The target was a bacterial cupin type-2 domain-containing protein.

Target sequence: MKDNIFSNTPSLITGEIFSELLKCRNVVIQKIVSSDKPDHIIYNQPQDEWVILLQGKATLQLENNIINLTSGDYLFIPANTCHQVTKTSTNPYCIWLAVHINPED

Starting nanobody, numbered sequentially along the chain: QVQLQESGGGLVQAGGSLRLSCAASGYTVSTQQNAWYRQAPGKEREFVAAIYTDGSTDYADSVKGRFTISRDNAKNTVYLQMNSLKPEDTAVYYCAAFLYEDGRRSKYWGQGTQVTVSS

Folding the sequences together gives this model.
């Protein structure tokens, strides 16, 4: 079924909203909508992650590195790498597409 | 199926202490990220404390040195020890779980427990 990642973007005051777009084999694709007050959580997961910022501006801390992102910027976050979104814009809110790749046996 | 149930709130005098408990079911607390948030009347919900899978912790600046997050893996329970309480700590306290399952992120909230600190 065809859909559009920018459609039906909710307005939110704090945190993030996660929506699953696809799960196929060992790959999960999620849409992420961020407020200007991201959750105060450091992520460290066993999946490799490829993520693109489709809309907005953001700052991501990847271990000791600070990365500033604008629309169209993408990066790869290897498994077991601490990362945290520390700043996100309003007007527009940030919209991300994240691809998580589970380890294969 | 994930449930978080807070308890331990109540009325306490400034300078006093309370311990909040969050009994979790539907997931194992030691394998996921757990946190406490609070919401005072007319304000946005704000971060208080987090505990991660490796046991490391993080705190909001306003509570550092006074509050301690911990967990008891045998009871599948997360705690928030609150010392040196101030009237500004008055809020509904929510337990939160940030699950990461098979590449899927999700969030769950408890019902909240009221903490009232009188001067």
């Amino acid at each position: 079924m065809k859909d559009n990642i920018f459609s039906n973007t909710p307005s939110l005051i704090t945190g993030e909203i996660f929506s699953e777009l696809l799960k196929c084999r060992n790959v999960v694709i999620q849409k992420i909508v961020s407020s200007d007050k991201p959750d105060h959580i450091i992520y460290n997961q066993p999946q490799d992650e490829w993520v693109i910022l489709l809309q907005g501006k953001a700052t991501l801390q990847l271990e000791n590195n600070i990365i500033n992102l604008t629309s169209g910027d993408y990066l790869f976050i290897p498994a077991n790498t601490c990362h945290q979104v520390t700043k996100t814009s309003t007007n527009p809110y940030c919209i991300w597409l994240a691809v998580h790749i589970n380890p294969e046996d | 199926q994930v449930q978080l149930q807070e308890s331990g709130g109540g009325l306490v005098q400034a300078g006093g202490s309370l311990r909040l408990s969050c009994a979790a079911s539907g997931y194992t607390v030691s394998t996921q990220q757990n946190a406490w948030y609070r919401q005072a009347p007319g304000k946005e919900r704000e971060f208080v404390a987090a505990i991660y899978t490796d046991g490391s912790t993080d705190y909001a600046d306003s509570v550092k040195g006074r509050f301690t997050i911990s967990r008891d893996n045998a009871k599948n329970t997360v705690y928030l020890q609150m010392n040196s309480l101030k009237p500004e700590d008055t809020a509904v306290y929510y337990c939160a779980a940030f699950l990461y399952e098979d590449g899927r992120r999700s969030k769950y909230w408890g019902q909240g427990t009221q903490v009232t600190v009188s001067s």

None of these binders was made or assayed; their structures and binding effects are all predictions.

## Trial 1: p.Tyr100Trp

The CDR3 change p.Tyr100Trp left predicted binding about the same, so the starting design remained the current lead. Tyrosine had packed against and hydrogen-bonded to target Gln45 and Gln47. Tryptophan kept only the packing and extended it to target His100, which lost its bond to binder Gly103. Added surface may have offset the lost bonds.

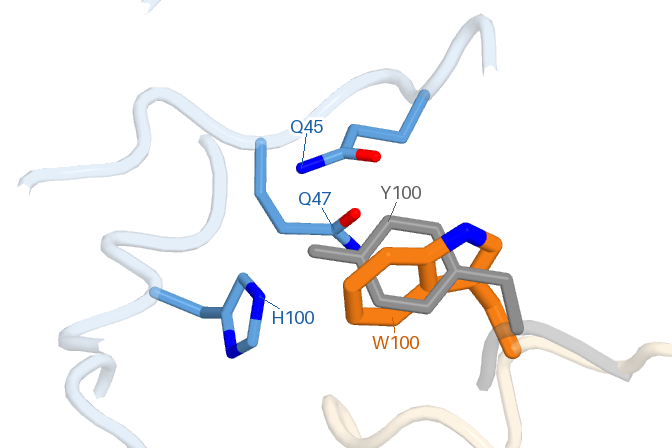
The change p.Tyr100Trp, with the old side chain gray, the new one orange, and target Gln45, Gln47 and His100 blue. Each close-up shows one of several predicted models, with close polar atoms joined by dashes; a bond that most other predictions lack is treated as absent in the text.

## Trial 2: p.Gly103Tyr

With p.Gly103Tyr in CDR3, the nanobody was predicted to bind more weakly, and the change was dropped. The glycine backbone had hydrogen-bonded to target His100 and Asn102. The variant could not be placed reliably, but a bulky ring plausibly obstructed that close approach.

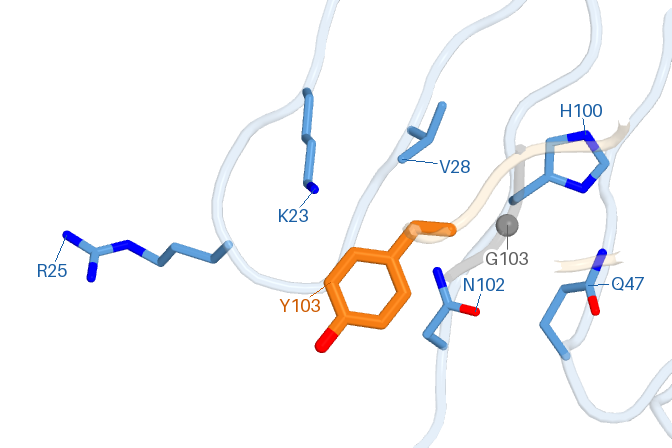
The change p.Gly103Tyr beside target Val28, His100 and Asn102.

## Trial 3: p.Tyr52Arg

Predicted binding hardly shifted with p.Tyr52Arg in CDR2, and tyrosine stayed. It had rested against target Ile42 and hydrogen-bonded to its backbone, whereas arginine only grazed that residue. Binder Gly103 also lost its bond to target Asn102. A new salt bridge from binder Arg45 to target Asp39 may have compensated.

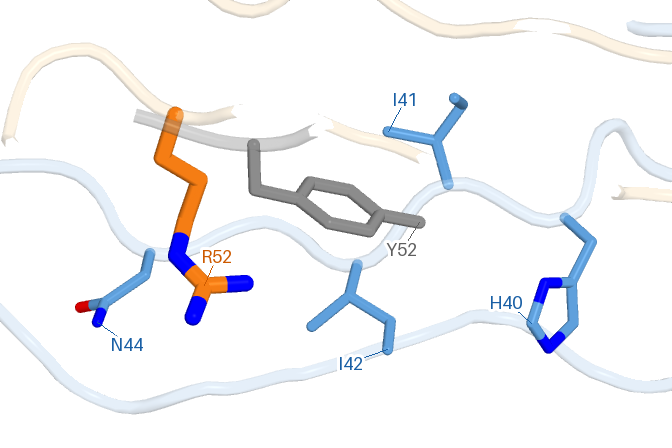
The change p.Tyr52Arg near target His40, Ile41 and Ile42.

## Trial 4: p.Lys107Glu

The CDR3 charge reversal p.Lys107Glu made predicted binding weaker and was discarded. Lysine had formed a salt bridge with target Asp39, bonded to the Glu16 backbone, and packed against Glu16 and Phe18. No dependable structure emerged, but those acidic neighbors would be expected to repel glutamate.

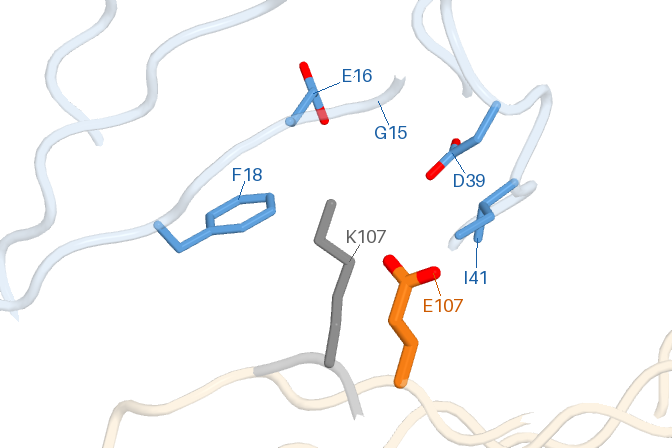
The change p.Lys107Glu with target Glu16, Phe18 and Asp39.

## Trial 5: p.Lys107Arg

At the same position, p.Lys107Arg also gave weaker predicted binding, so lysine remained. The modelled complex was too uncertain to show arginine's contacts. Positive charge was apparently insufficient: lysine's compact amino group may have fitted between target Glu16 and Asp39 better than a broad guanidinium group.

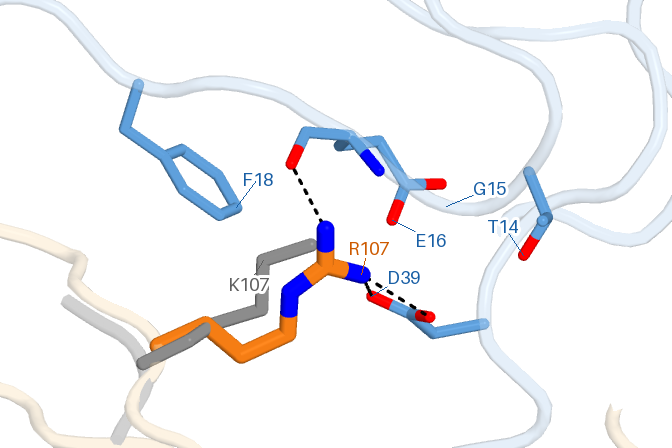
The change p.Lys107Arg with target Glu16, Phe18 and Asp39.

## Trial 6: p.Gln33Leu and p.Gly103Val

A variant combining p.Gln33Leu in CDR1 with p.Gly103Val was predicted to bind more weakly and was set aside. Leucine could not reproduce glutamine's hydrogen bond to the target Ile42 backbone, and branched valine may have crowded target His100 and Asn102. Without a reliable structure or separate variants, neither change could be blamed.

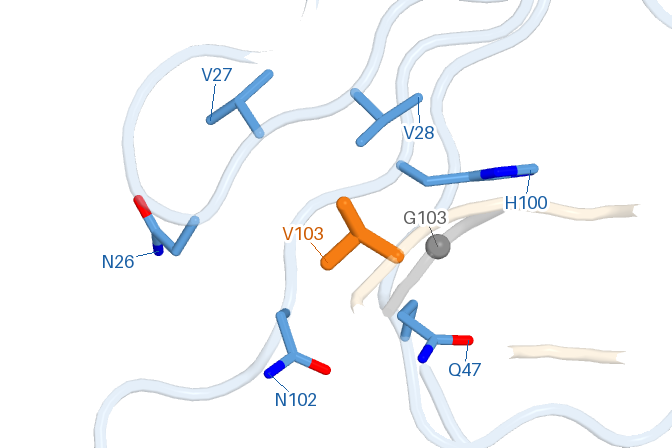
The change p.Gly103Val near target Val28, His100 and Asn102.

## Trial 7: p.Gln33Asn

With p.Gln33Asn, predicted binding was stronger, and this variant became the current lead. The shorter amide gave up the hydrogen bond to the target Ile42 backbone and only brushed Ile41 and Ile42. These contacts did not explain the gain.

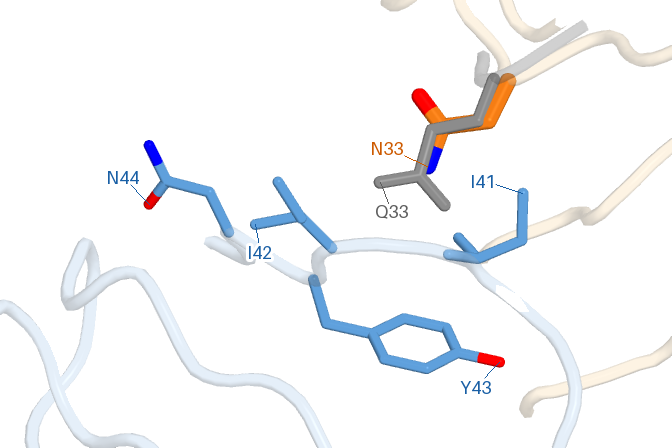
The change p.Gln33Asn beside target Ile41 and Ile42.

## Trial 8: p.Ser106Arg

The CDR3 change p.Ser106Arg led to weaker predicted binding and was not kept. Serine had lightly touched target Phe18; arginine found no lasting partner. Binder Tyr37 gained a hydrogen bond to the target Asp39 backbone, but binder Asp102 and Gly103 lost their backbone bonds to target Asn102, suggesting a displaced loop.

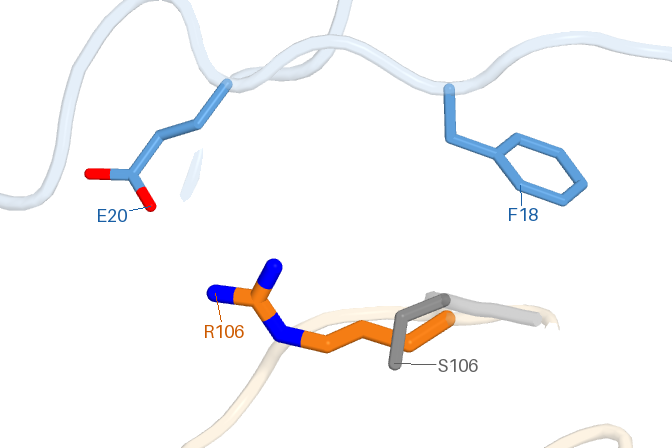
The change p.Ser106Arg near target Phe18 and Glu20.

## Trial 9: p.Tyr100Asn and p.Arg105Tyr

Carrying p.Tyr100Asn and p.Arg105Tyr in CDR3, the nanobody was predicted to bind more tightly and became the current lead. Binder position 100 exchanged packing against target Tyr43 and Gln45 for a hydrogen bond to Gln47. At binder position 105, tyrosine lost arginine's salt bridge to target Glu49 and bond to His83, but added packing and a hydrogen bond with Gln45. This trial alone could not apportion the credit.

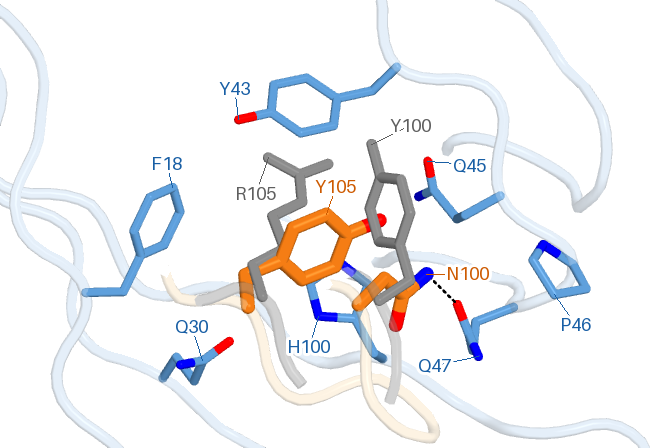
The changes p.Tyr100Asn and p.Arg105Tyr among target Phe18, Tyr43, Gln45 and Gln47.

## Trial 10: p.Asn100Trp and p.Asp102Asn

After the CDR3 changes p.Asn100Trp and p.Asp102Asn, predicted binding was far weaker, and both were rejected. Tryptophan lay against target Gln45, Pro46, Gln47 and His100 but lacked asparagine's hydrogen bond. The backbone bond from binder position 102 moved from target Asn102 to Lys23, and binder Gly103 lost its bond to target His100. Extra packing apparently could not repay the disruption.

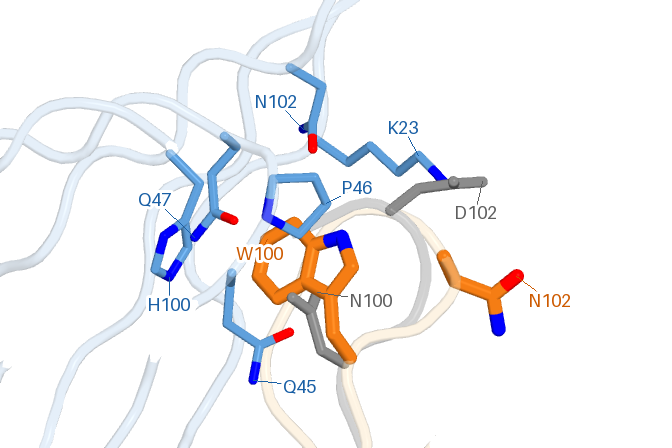
The changes p.Asn100Trp and p.Asp102Asn with target Lys23, Gln47, His100 and Asn102.

## Trial 11: p.Asn100Gln

The change p.Asn100Gln made little difference to predicted binding, so asparagine stayed. Glutamine preserved the hydrogen bond to target Gln47, added another to His100 and packed against Gln45. Either amide seemed to suit this polar patch, with no evident benefit from the extra contacts.

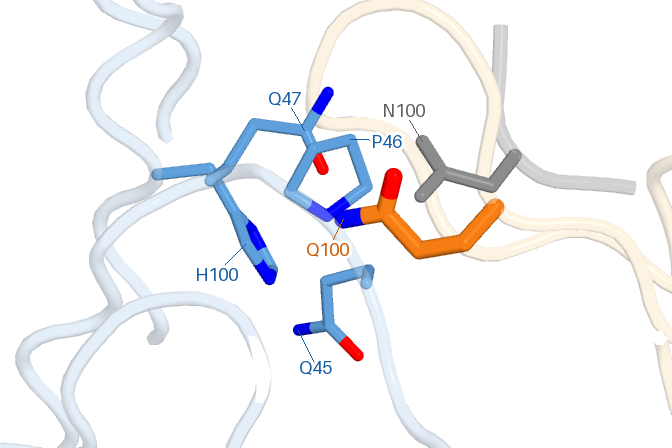
The change p.Asn100Gln beside target Gln45, Gln47 and His100.

## Trial 12: p.Asp102Tyr

With p.Asp102Tyr, predicted binding was essentially unchanged, and the current lead stood. The ring added packing against target Lys23, Asn26 and Asn102, while the backbone bond to that asparagine persisted. The backbone may have mattered more here than the side chain.

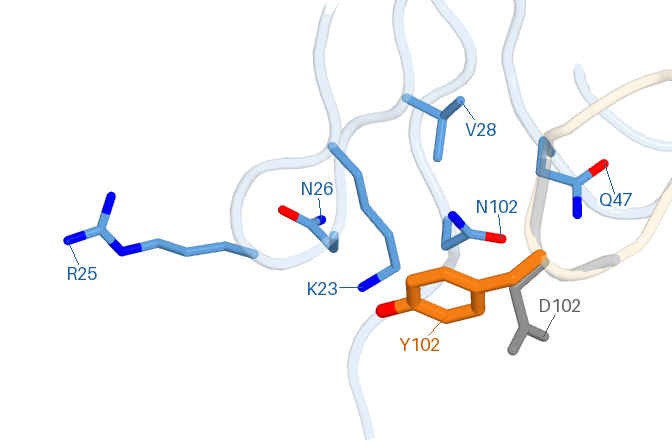
The change p.Asp102Tyr near target Lys23, Asn26 and Asn102.

## Trial 13: p.Gly103Trp and p.Tyr105Arg

Together, p.Gly103Trp and p.Tyr105Arg gave much weaker predicted binding, and the pair was dropped. Arginine regained its links to target Glu49 and His83. Tryptophan pressed against target Val28, Gln47 and Asn102, but the loop's backbone bonds to target His100 and Asn102 disappeared, perhaps because the ring held the chains apart.

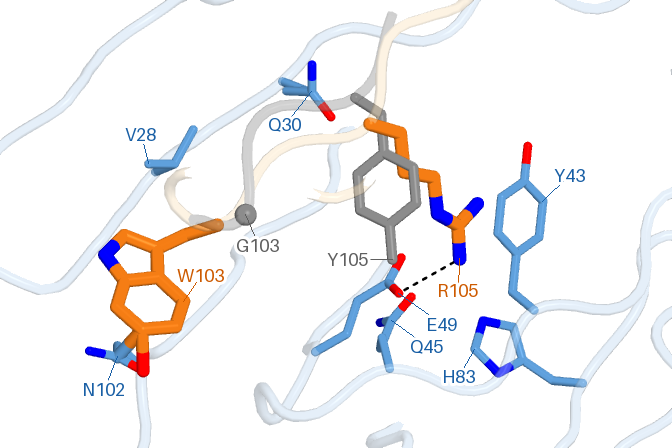
The changes p.Gly103Trp and p.Tyr105Arg with target Val28, Glu49, His83 and Asn102.

## Trial 14: p.Asn100Arg

The p.Asn100Arg variant was predicted to bind far more weakly and was discarded. It yielded no trustworthy arrangement on the target. A long, charged side chain may have been hard to accommodate where a neutral amide had bonded to target Gln47.

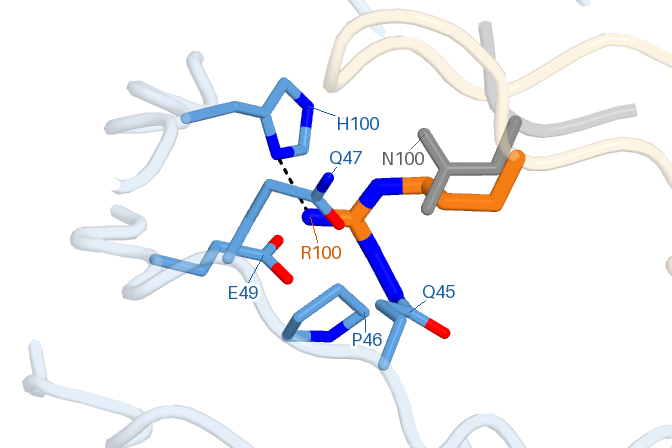
The change p.Asn100Arg near target Gln45, Gln47 and His100.

## Trial 15: p.Tyr105Arg

On its own, p.Tyr105Arg made predicted binding stronger and entered the current lead. Like tyrosine, arginine packed against target Phe18, Tyr43 and His100 and bonded to Gln30 and Gln45. It also restored the salt bridge to target Glu49 and the hydrogen bond to His83, a likely source of its advantage.

This result clarified both earlier pairs involving binder position 105: it pointed to p.Tyr100Asn as the benefit in trial 9 and p.Gly103Trp as the harm in trial 13.

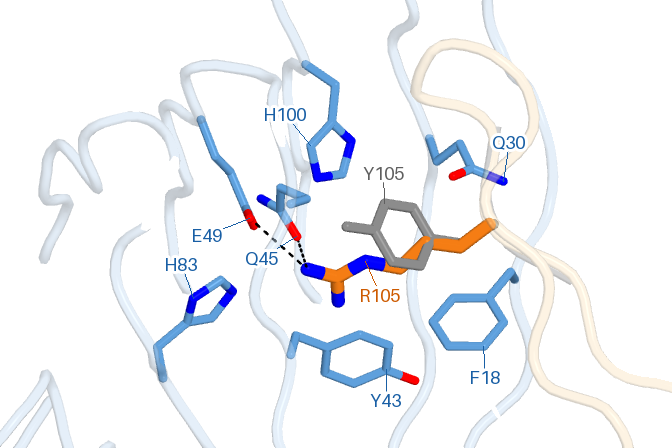
The change p.Tyr105Arg among target Phe18, Tyr43, Glu49 and His83.

## Trial 16: p.Gln32Glu and p.Asn33Ile

With p.Gln32Glu and p.Asn33Ile in CDR1, the nanobody was predicted to bind more tightly, and both were kept. Binder position 32 made no persistent target contact before or after. Isoleucine settled against target Ile41, which asparagine had only skimmed. That hydrophobic pairing offered a plausible explanation, although neither change was tried alone.

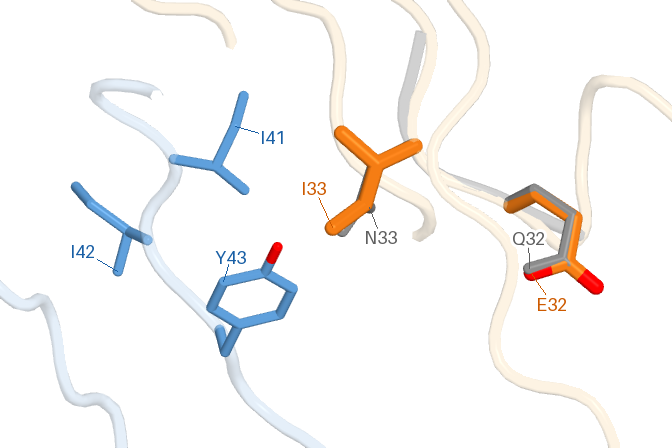
The changes p.Gln32Glu and p.Asn33Ile with target Ile41, Ile42 and Tyr43.

## What the predictions favored

The best design came from trial 16 and carried p.Gln32Glu, p.Gln33Ile and p.Tyr100Asn relative to the start. Its interface was modelled with confidence, and its predicted binding was far stronger than the starting nanobody's.

Final sequence: QVQLQESGGGLVQAGGSLRLSCAASGYTVSTEINAWYRQAPGKEREFVAAIYTDGSTDYADSVKGRFTISRDNAKNTVYLQMNSLKPEDTAVYYCAAFLNEDGRRSKYWGQGTQVTVSS

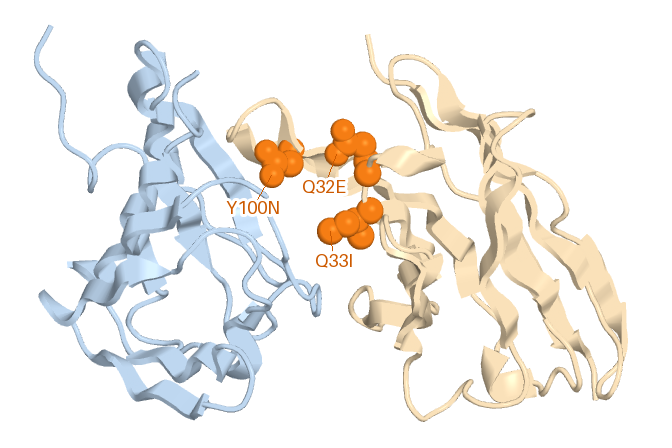
The final complex, with the target pale blue, the binder pale orange and side chains differing from the start as orange spheres.

CDR3 carried most of the interface. The predictions favored a neutral amide at binder position 100, facing target Gln47; glycine at 103, close to target His100; arginine at 105, reaching target Glu49; and lysine at 107, paired with target Asp39. In CDR1, they favored Ile33 against target Ile41, at least alongside binder Glu32. Binder position 52 tolerated arginine, and 102 tolerated tyrosine.

Binder Arg104 formed a salt bridge with target Glu20, while binder Phe98 and framework residues Tyr37, Glu44 and Phe47 supplied further contacts, though none of these was varied.

The predictions argued against bulky residues at binder position 103, arginine at 100 or 106, and either glutamate or arginine at 107. Aromatic rings at 100 also appeared less suitable than an amide. Overall, they favored side chains that matched their neighbors while letting the CDR3 backbone stay close to the target.